Side-chain requirements of a minibinder against CtsR

The target was the transcriptional regulator CtsR from Bacillota, with the sequence: MPNITDTIEEFLLKLLADSVSGAIEIQRGDIADMFSCAPSQINYVLQTRFVPERGFLVESRRGGGGYIRVTRLNTVPADTWQRALKYCSGGLSQETAAHIVESLYRAKLVSLRETKLMLSVVDRKVLRLDLPWRDELRAHLMRAMLGIMMITKEEE

The starting minibinder had the sequence: QSEEERIYYELLPLLMSPDKETRKAALSALVRLAEEVKDPELKKRIRKQVPKARKRMAEEDKQ

Structure prediction before any mutation:
């Protein structure tokens, strides 16, 4: 039977898996309310389950009233590419597309020139379609670009 | 740990999904769950989360 610690861990992992940037910001109080547990239980989960040895970084925001930032430390390029492709499986907003490309750039998987090209191609001013078709085309274009970059970067 | 409590825990991350349709479906499911749950502690907890989820969605719609 899963205990409350495992349940909170699963909740945070699901949020991280869906995050484009690989990071989440949440209030401890909100989590405690959701699970009807003491704030110390949230601290316990963070201190034992989200440690650097398991690929995570937890930061407290100064003056943030219990806000924490949990970041998945991504040391495997294939995982980064797979996360990016996951967000392109449905409609893709311009904001989400920018976050994807920025995360690839920070991971040194794409160059600055590639970043600028990708963002210009998927810009709403270029696509010139109404929703939802604009977001669907953006997703399709982004998947095509990611696919080629994955193949050609690995050959290098 | 009841089936209803497990469903509640499964809905929580969906309420924060980056996908708008997923958030909407999760909110609808949460509202229905709040009406169907018989455990008064769980019902109270779920009812507390409904307005918070509506507020998050309204703020995201403004952006």
């Amino acid at each position: 039977m899963p205990n409350i610690t495992d349940t909170i861990e699963e909740f945070l992992l699901k949020l991280l898996a869906d995050s484009v940037s690989g990071a989440i910001e949440i209030q401890r109080g909100d989590i405690a309310d959701m699970f009807s547990c003491a704030p110390s239980q949230i601290n316990y989960v963070l201190q034992t389950r989200f440690v650097p040895e398991r690929g995570f970084l937890v930061e407290s925001r100064r003056g943030g009233g219990g806000y924490i930032r949990v970041t998945r430390l991504n040391t495997v390029p294939a995982d980064t590419w797979q996360r990016a492709l996951k967000y392109c499986s449905g409609g893709l907003s311009q904001e989400t597309a920018a976050h994807i490309v920025e995360s690839l750039y920070r991971a040194k998987l794409v160059s600055l020139r590639e970043t600028k090209l990708m963002l210009s191609v998927v810009d709403r001013k270029v696509l010139r379609l109404d929703l939802p078709w604009r977001d669907e085309l953006r997703a399709h274009l982004m998947r095509a670009m990611l696919g080629i970059m994955m193949i050609t970067k690995e050959e290098e | 740990q009841s089936e209803e409590e497990r469903i509640y825990y499964e809905l929580l991350p969906l309420l924060m999904s980056p996908d708008k349709e997923t958030r909407k479906a999760a909110l609808s499911a949460l509202v229905r769950l709040a009406e169907e749950v018989k455990d008064p502690e769980l019902k109270k907890r779920i009812r507390k989360q409904v307005p918070k989820a509506r507020k998050r969605m309204a703020e995201e719609d403004k952006q």

All structures and effects on binding described here were computed, and none was measured in an experiment.

The first design, containing L12→F, was predicted to bind much more loosely than the starting sequence, which remained the template (the best design so far, on which each new one was built). In the binder's first helix, L12 had rested against target F11, M34 and F35. Phenylalanine left the binder without a reliable placement, suggesting that its ring fitted this hydrophobic patch poorly.

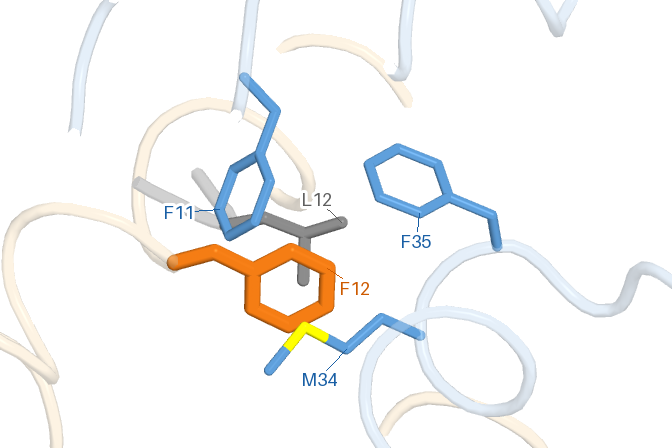
L12→F, with the old side chain in gray, the new one in orange and target F11, M34 and F35 in blue. Only one of the repeated predictions is pictured each time, with dashes for its possible hydrogen bonds; a bond that most other predictions lack is treated as absent in the text.

In the Y9→T design, predicted recognition of the target was far poorer than in the template. Y9, also in the first helix, had packed against target T7 and F35, whereas the variant gave no well-defined complex. Threonine lacks the ring's reach and, being β-branched, is less suited to a helix, and both may have mattered.

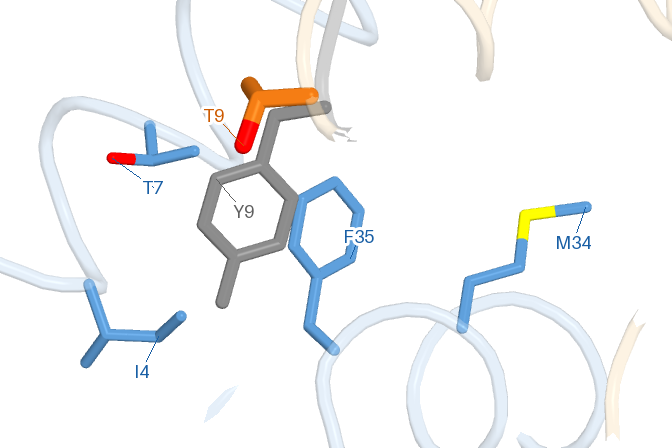
Y9→T beside target I4, T7, M34 and F35.

The pair P18→S + E60→I enhanced the computed affinity and was carried forward. In the loop after the first helix, P18 had lain against target D18 and Y87. Serine instead hydrogen-bonded to target D18 through both backbone and side chain; unlike proline, it offers an amide hydrogen and a hydroxyl. Binder position 60, in the third helix, made no lasting contact before or after. Serine was thus the likelier contributor, although the edits were never separated.

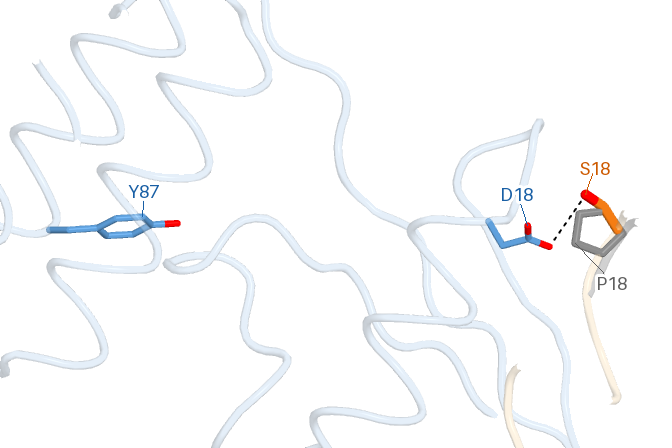
Binder P18→S beside target D18 and Y87.

The sequence containing Y9→I + M16→R was expected to bind far more weakly than the new template. Binder Y9 had contacted target T7 and F35, and M16, further along the same helix, had met target F11, L15 and I26. No dependable binding mode emerged. Placing a charge among those nonpolar residues was plausibly costly, but so was losing the tyrosine.

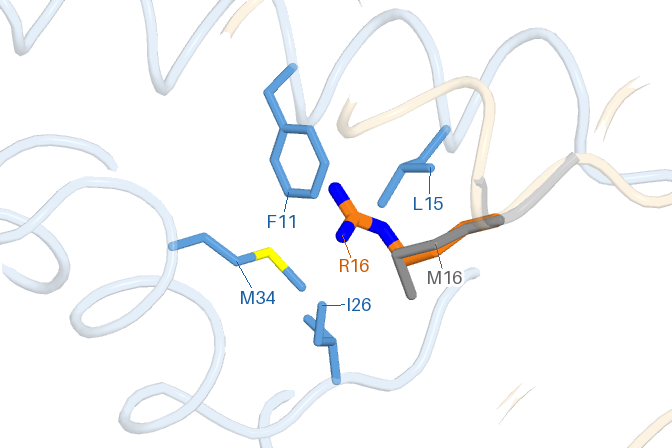
M16→R laid onto the earlier design's pose, with target F11, L15, I26 and M34.

With P13→G, modelled recognition fell far below that of the template. The proline ring, in the first helix, had sat against target F11 and K14, and the glycine variant could not be placed with confidence. Glycine removes that packing surface and frees the backbone, either of which could have unsettled the interface.

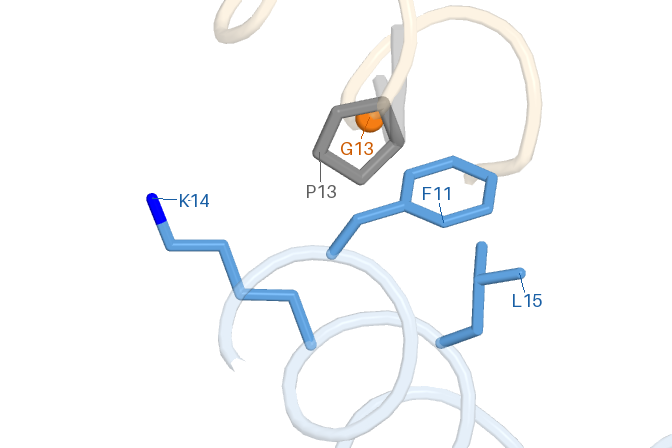
P13→G laid onto the earlier design's pose, with target F11, K14 and L15.

The edit L12→K sharply reduced the predicted affinity. Leucine's packing against target F11, M34 and F35 gave way to an uncertain complex, probably because lysine would have had to bury its charge in a patch with nothing to neutralize it.

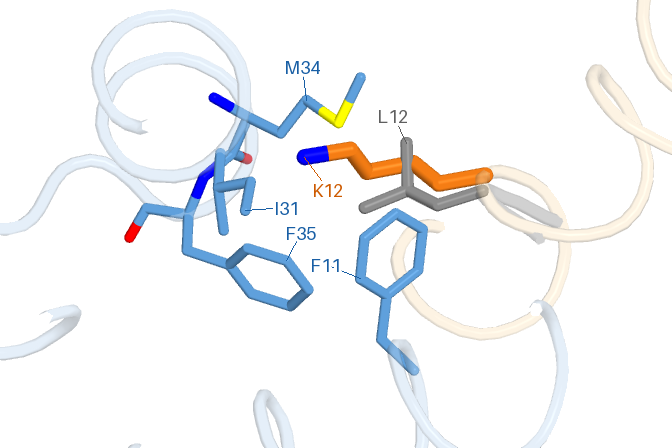
L12→K laid onto the earlier design's pose, with target F11, I31, M34 and F35.

The design carrying L12→F + M16→K was also modelled as binding much more loosely. Binder L12 and M16 had together covered target F11, L15, I26, M34 and F35, and no convincing arrangement survived their replacement. Since L12→F had already been damaging alone, the result said little about the lysine.

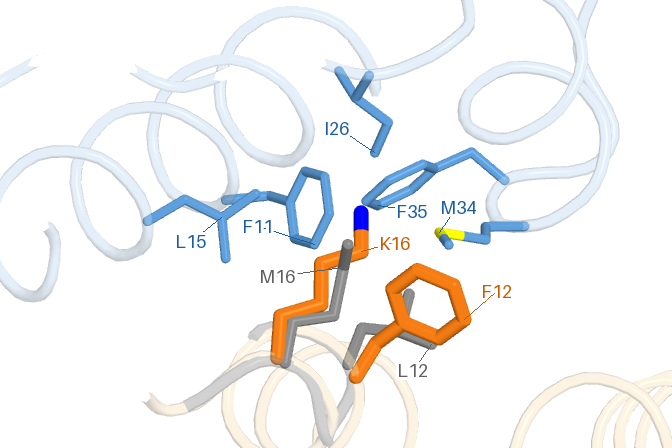
L12→F + M16→K laid onto the earlier design's pose, with target F11, L15, I26, M34 and F35.

In the R45→E design, computed recognition was much poorer than in the template. From the third helix, R45 had lain against target S36 and hydrogen-bonded to it; with glutamate, the binder's position became uncertain. The shorter, acidic side chain may have failed to reach the serine, or been repelled by nearby target D33.

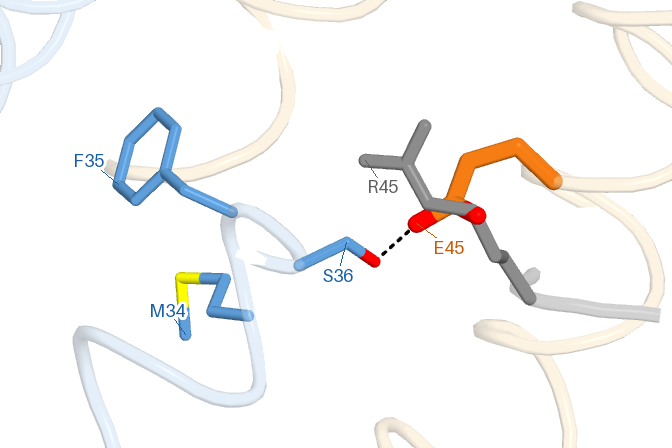
R45→E beside target M34, F35 and S36.

The edit Q1→M raised the predicted affinity and entered the template. At the binder's amino terminus, glutamine had only grazed target M1 and P2, and methionine brushed the same residues along with target T7. A nonpolar side chain may have suited these neighbors better, but such faint contacts did not clearly explain the gain.

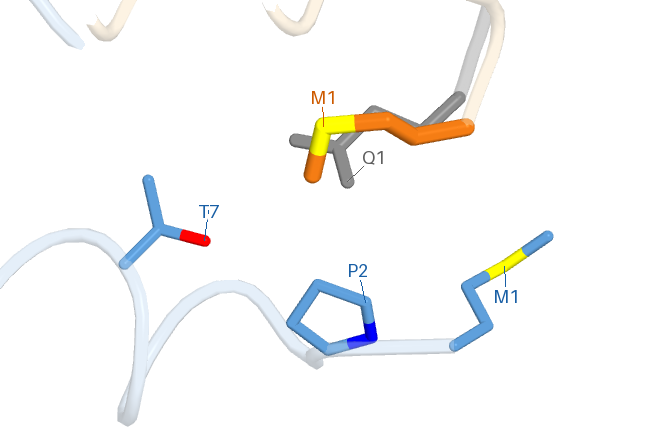
Binder Q1→M beside target M1, P2 and T7.

On this updated template, the sequence containing L12→F was again predicted to bind much more loosely. This time a complex was resolved, with phenylalanine meeting target F11, M34 and F35 as leucine had. Binder Y9 and K52 gained packing against target I4 and D33, respectively, but binder Y8 lost its hydrogen bond to the backbone of target M34, and R45 its packing against target S36. The larger ring appeared to be accommodated only by shifting the surrounding interface.

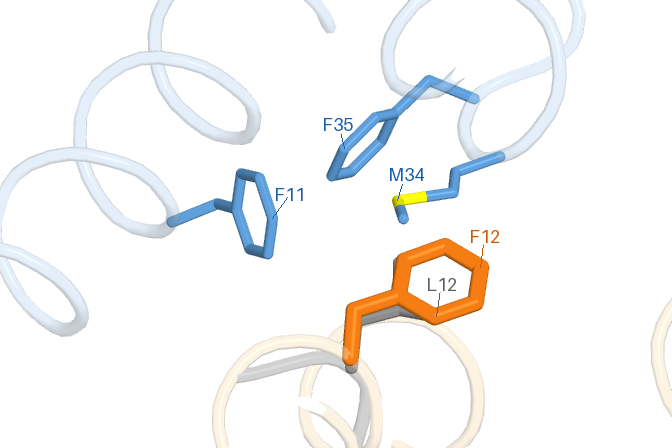
L12→F among target F11, M34 and F35.

In the S17→M design, predicted recognition improved, and the edit was kept. The loop serine had made only glancing contact with target D18, whereas methionine packed against both L15 and D18 of the target. Binder Y9 also gained contact with target I4. The long, flexible side chain probably extended the hydrophobic surface already supplied by its neighbor M16.

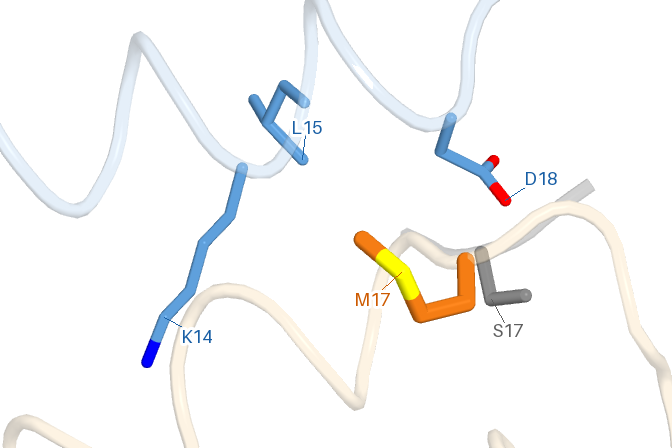
S17→M beside target K14, L15 and D18.

The combination M17→R + Q49→L greatly lowered the computed affinity. Arginine stayed against target D18 but gave up target L15. In the third helix, Q49 had been hydrogen-bonded to target D33, while leucine merely skimmed target M34. Also lost were the contacts of binder Y9 with target I4 and binder M16 with target I26, and a hydrogen bond from binder S18 to target D18. Each edit removed an interaction, so neither could be blamed alone.

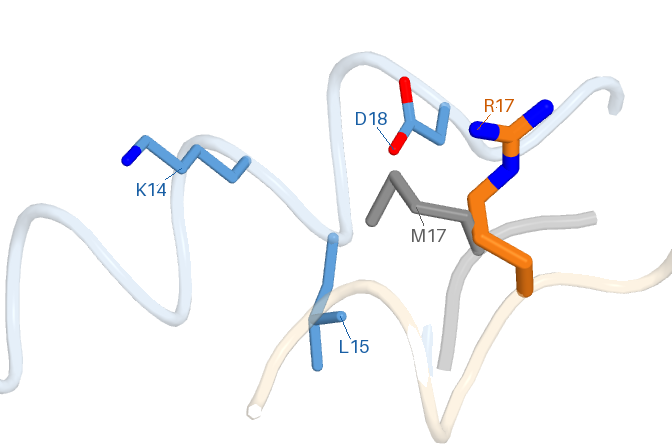
M17→R beside target K14, L15 and D18.

The sequence containing Y9→L + R45→Y was expected to hold the target far less tightly. In the template, Y9 had packed against target I4, T7 and F35, and R45 had engaged target S36. With both the first and third helices altered, no trustworthy complex was obtained, and the share of each edit remained unknown.

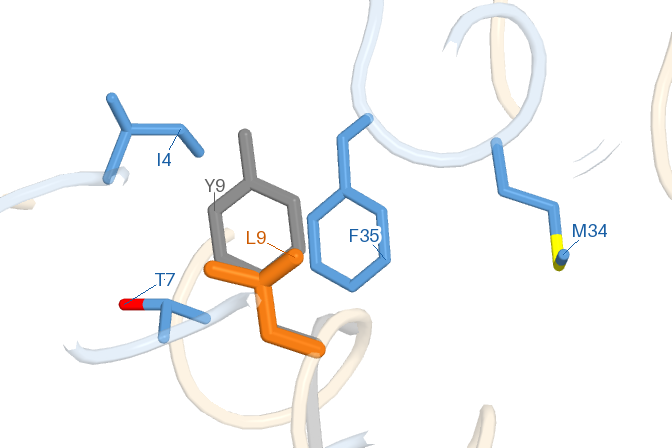
Y9→L laid onto the earlier design's pose, with target I4, T7, M34 and F35.

With Y9→A, modelled recognition was poorer than in the template. Alanine lost target I4 and scarcely reached target T7 and F35, although binder M1 now settled against T7. Lost aromatic packing was the likely cost. The penalty was milder than with threonine, perhaps because alanine favors helices or because the template had since gained other contacts.

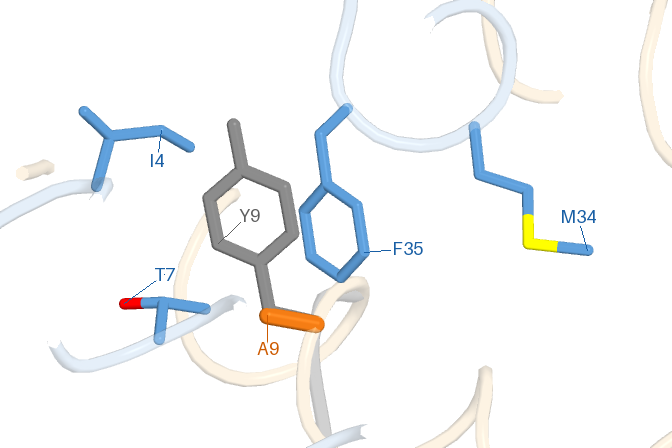
Y9→A beside target I4, T7, M34 and F35.

The edit K52→I reduced the predicted affinity. K52, in the third helix, had formed a salt bridge with target D33, and isoleucine found no persistent partner in its place. The charge pair therefore seemed to contribute something that a short, nonpolar side chain could not replace.

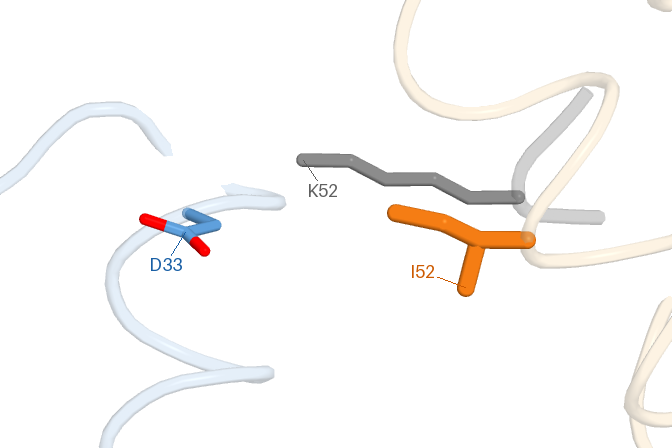
K52→I beside target D33.

The design containing R6→L + M16→Y was computed to bind more loosely. In the first helix, R6 had made no stable contact, and leucine now met target M1 and P2. Tyrosine retained methionine's partners, target F11, L15 and I26, and added target M34. Binder K48 gained a salt bridge with target D33, but R45 lost its hydrogen bond to target S36. The bulky ring may have displaced the binder, though neither edit was tested alone.

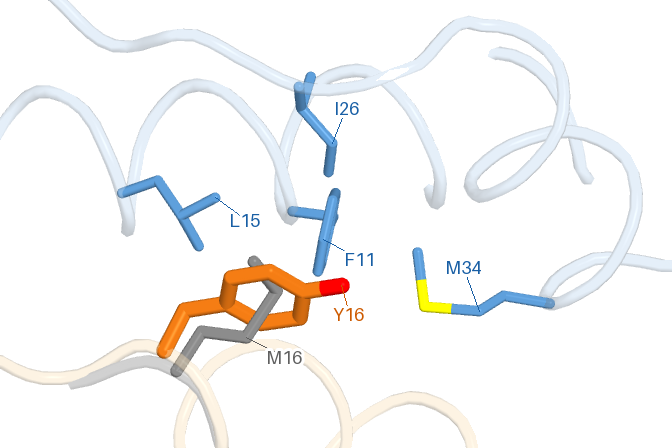
M16→Y among target F11, L15, I26 and M34.

In the Q49→R design, predicted recognition was again poorer than in the template. Arginine exchanged glutamine's hydrogen bond to target D33 for a salt bridge and also lay against target M34. These apparently favorable contacts did not explain the decline. Possibly another positive charge was unwelcome near binder K48 and K52, the latter already paired with that aspartate.

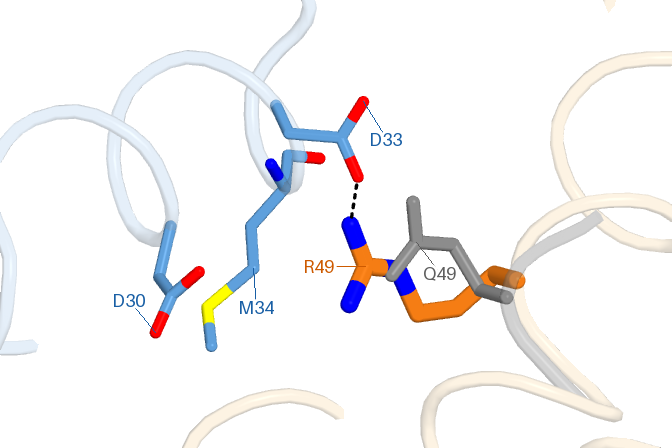
Q49→R beside target D30, D33 and M34.

The edit R6→M was essentially neutral for computed affinity and was not retained. Methionine reached target P2, where arginine had lacked a regular partner, suggesting that extra packing against the target's amino terminus was worth little from this position.

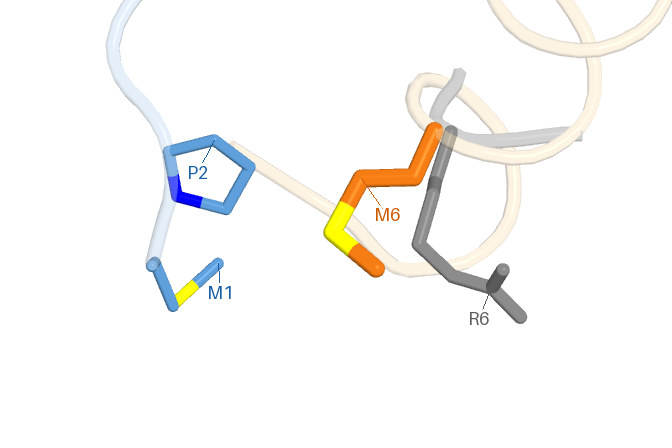
R6→M beside target M1 and P2.

The sequence containing L12→V was predicted to bind much more loosely than the template. Valine still touched target F11, M34 and F35, so the identity of its partners did not account for the loss. Shorter and β-branched, it probably filled the site less well. Together with phenylalanine and lysine, it pointed to a need for leucine's shape as well as its hydrophobicity.

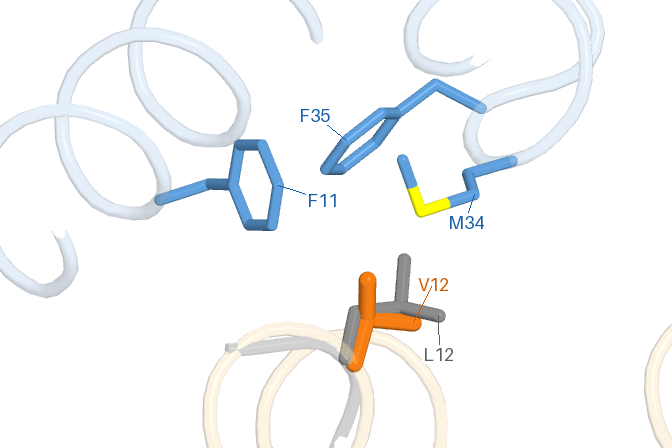
L12→V among target F11, M34 and F35.

The best design overall carried Q1→M + S17→M + P18→S + E60→I. Its interface was modelled with confidence, and it was predicted to bind far better than the starting minibinder. Its sequence was: MSEEERIYYELLPLLMMSDKETRKAALSALVRLAEEVKDPELKKRIRKQVPKARKRMAEIDKQ

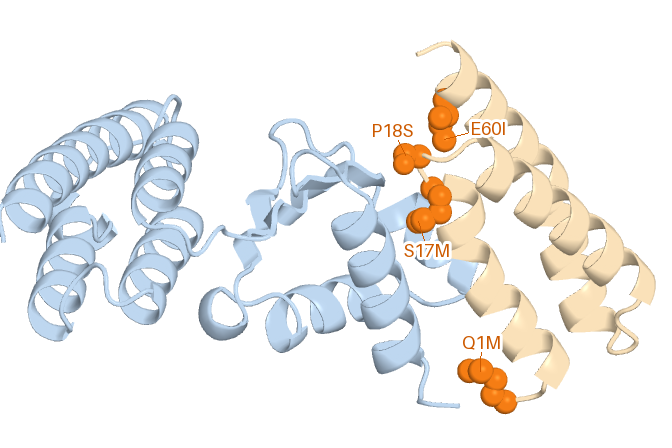
The final complex, with the target in pale blue, the binder in pale orange and the side chains that differ from the start as orange spheres.

Taken together, the predictions favored a binder whose first helix fitted closely over the hydrophobic surface around target F11, M34 and F35. This meant leucine at binder position 12, tyrosine at 9 against target I4, T7 and F35, and proline at 13 against target F11 and K14. Methionine at 16 covered target F11, L15 and I26, although its replacements were tested only alongside other edits. Binder Y8, which hydrogen-bonded to the backbone of target M34, was never varied. In the following loop, the predictions favored a long nonpolar side chain at 17 to reach target L15 and, less certainly, a small hydrogen-bonding one at 18 to engage target D18. Methionine at the binder's amino terminus also helped, for reasons that remained unclear.

On the third helix the preference was for polar partners: arginine at 45 for target S36, and neutral glutamine at 49 with lysine at 52 for target D33. The predictions argued against placing charges on the hydrophobic surface, making position 12 larger or smaller, trimming the side chains at 9 or 13, reversing the charge at 45 and removing it at 52. Additional contacts alone did not ensure better predicted binding, particularly when an existing hydrogen bond was lost in exchange.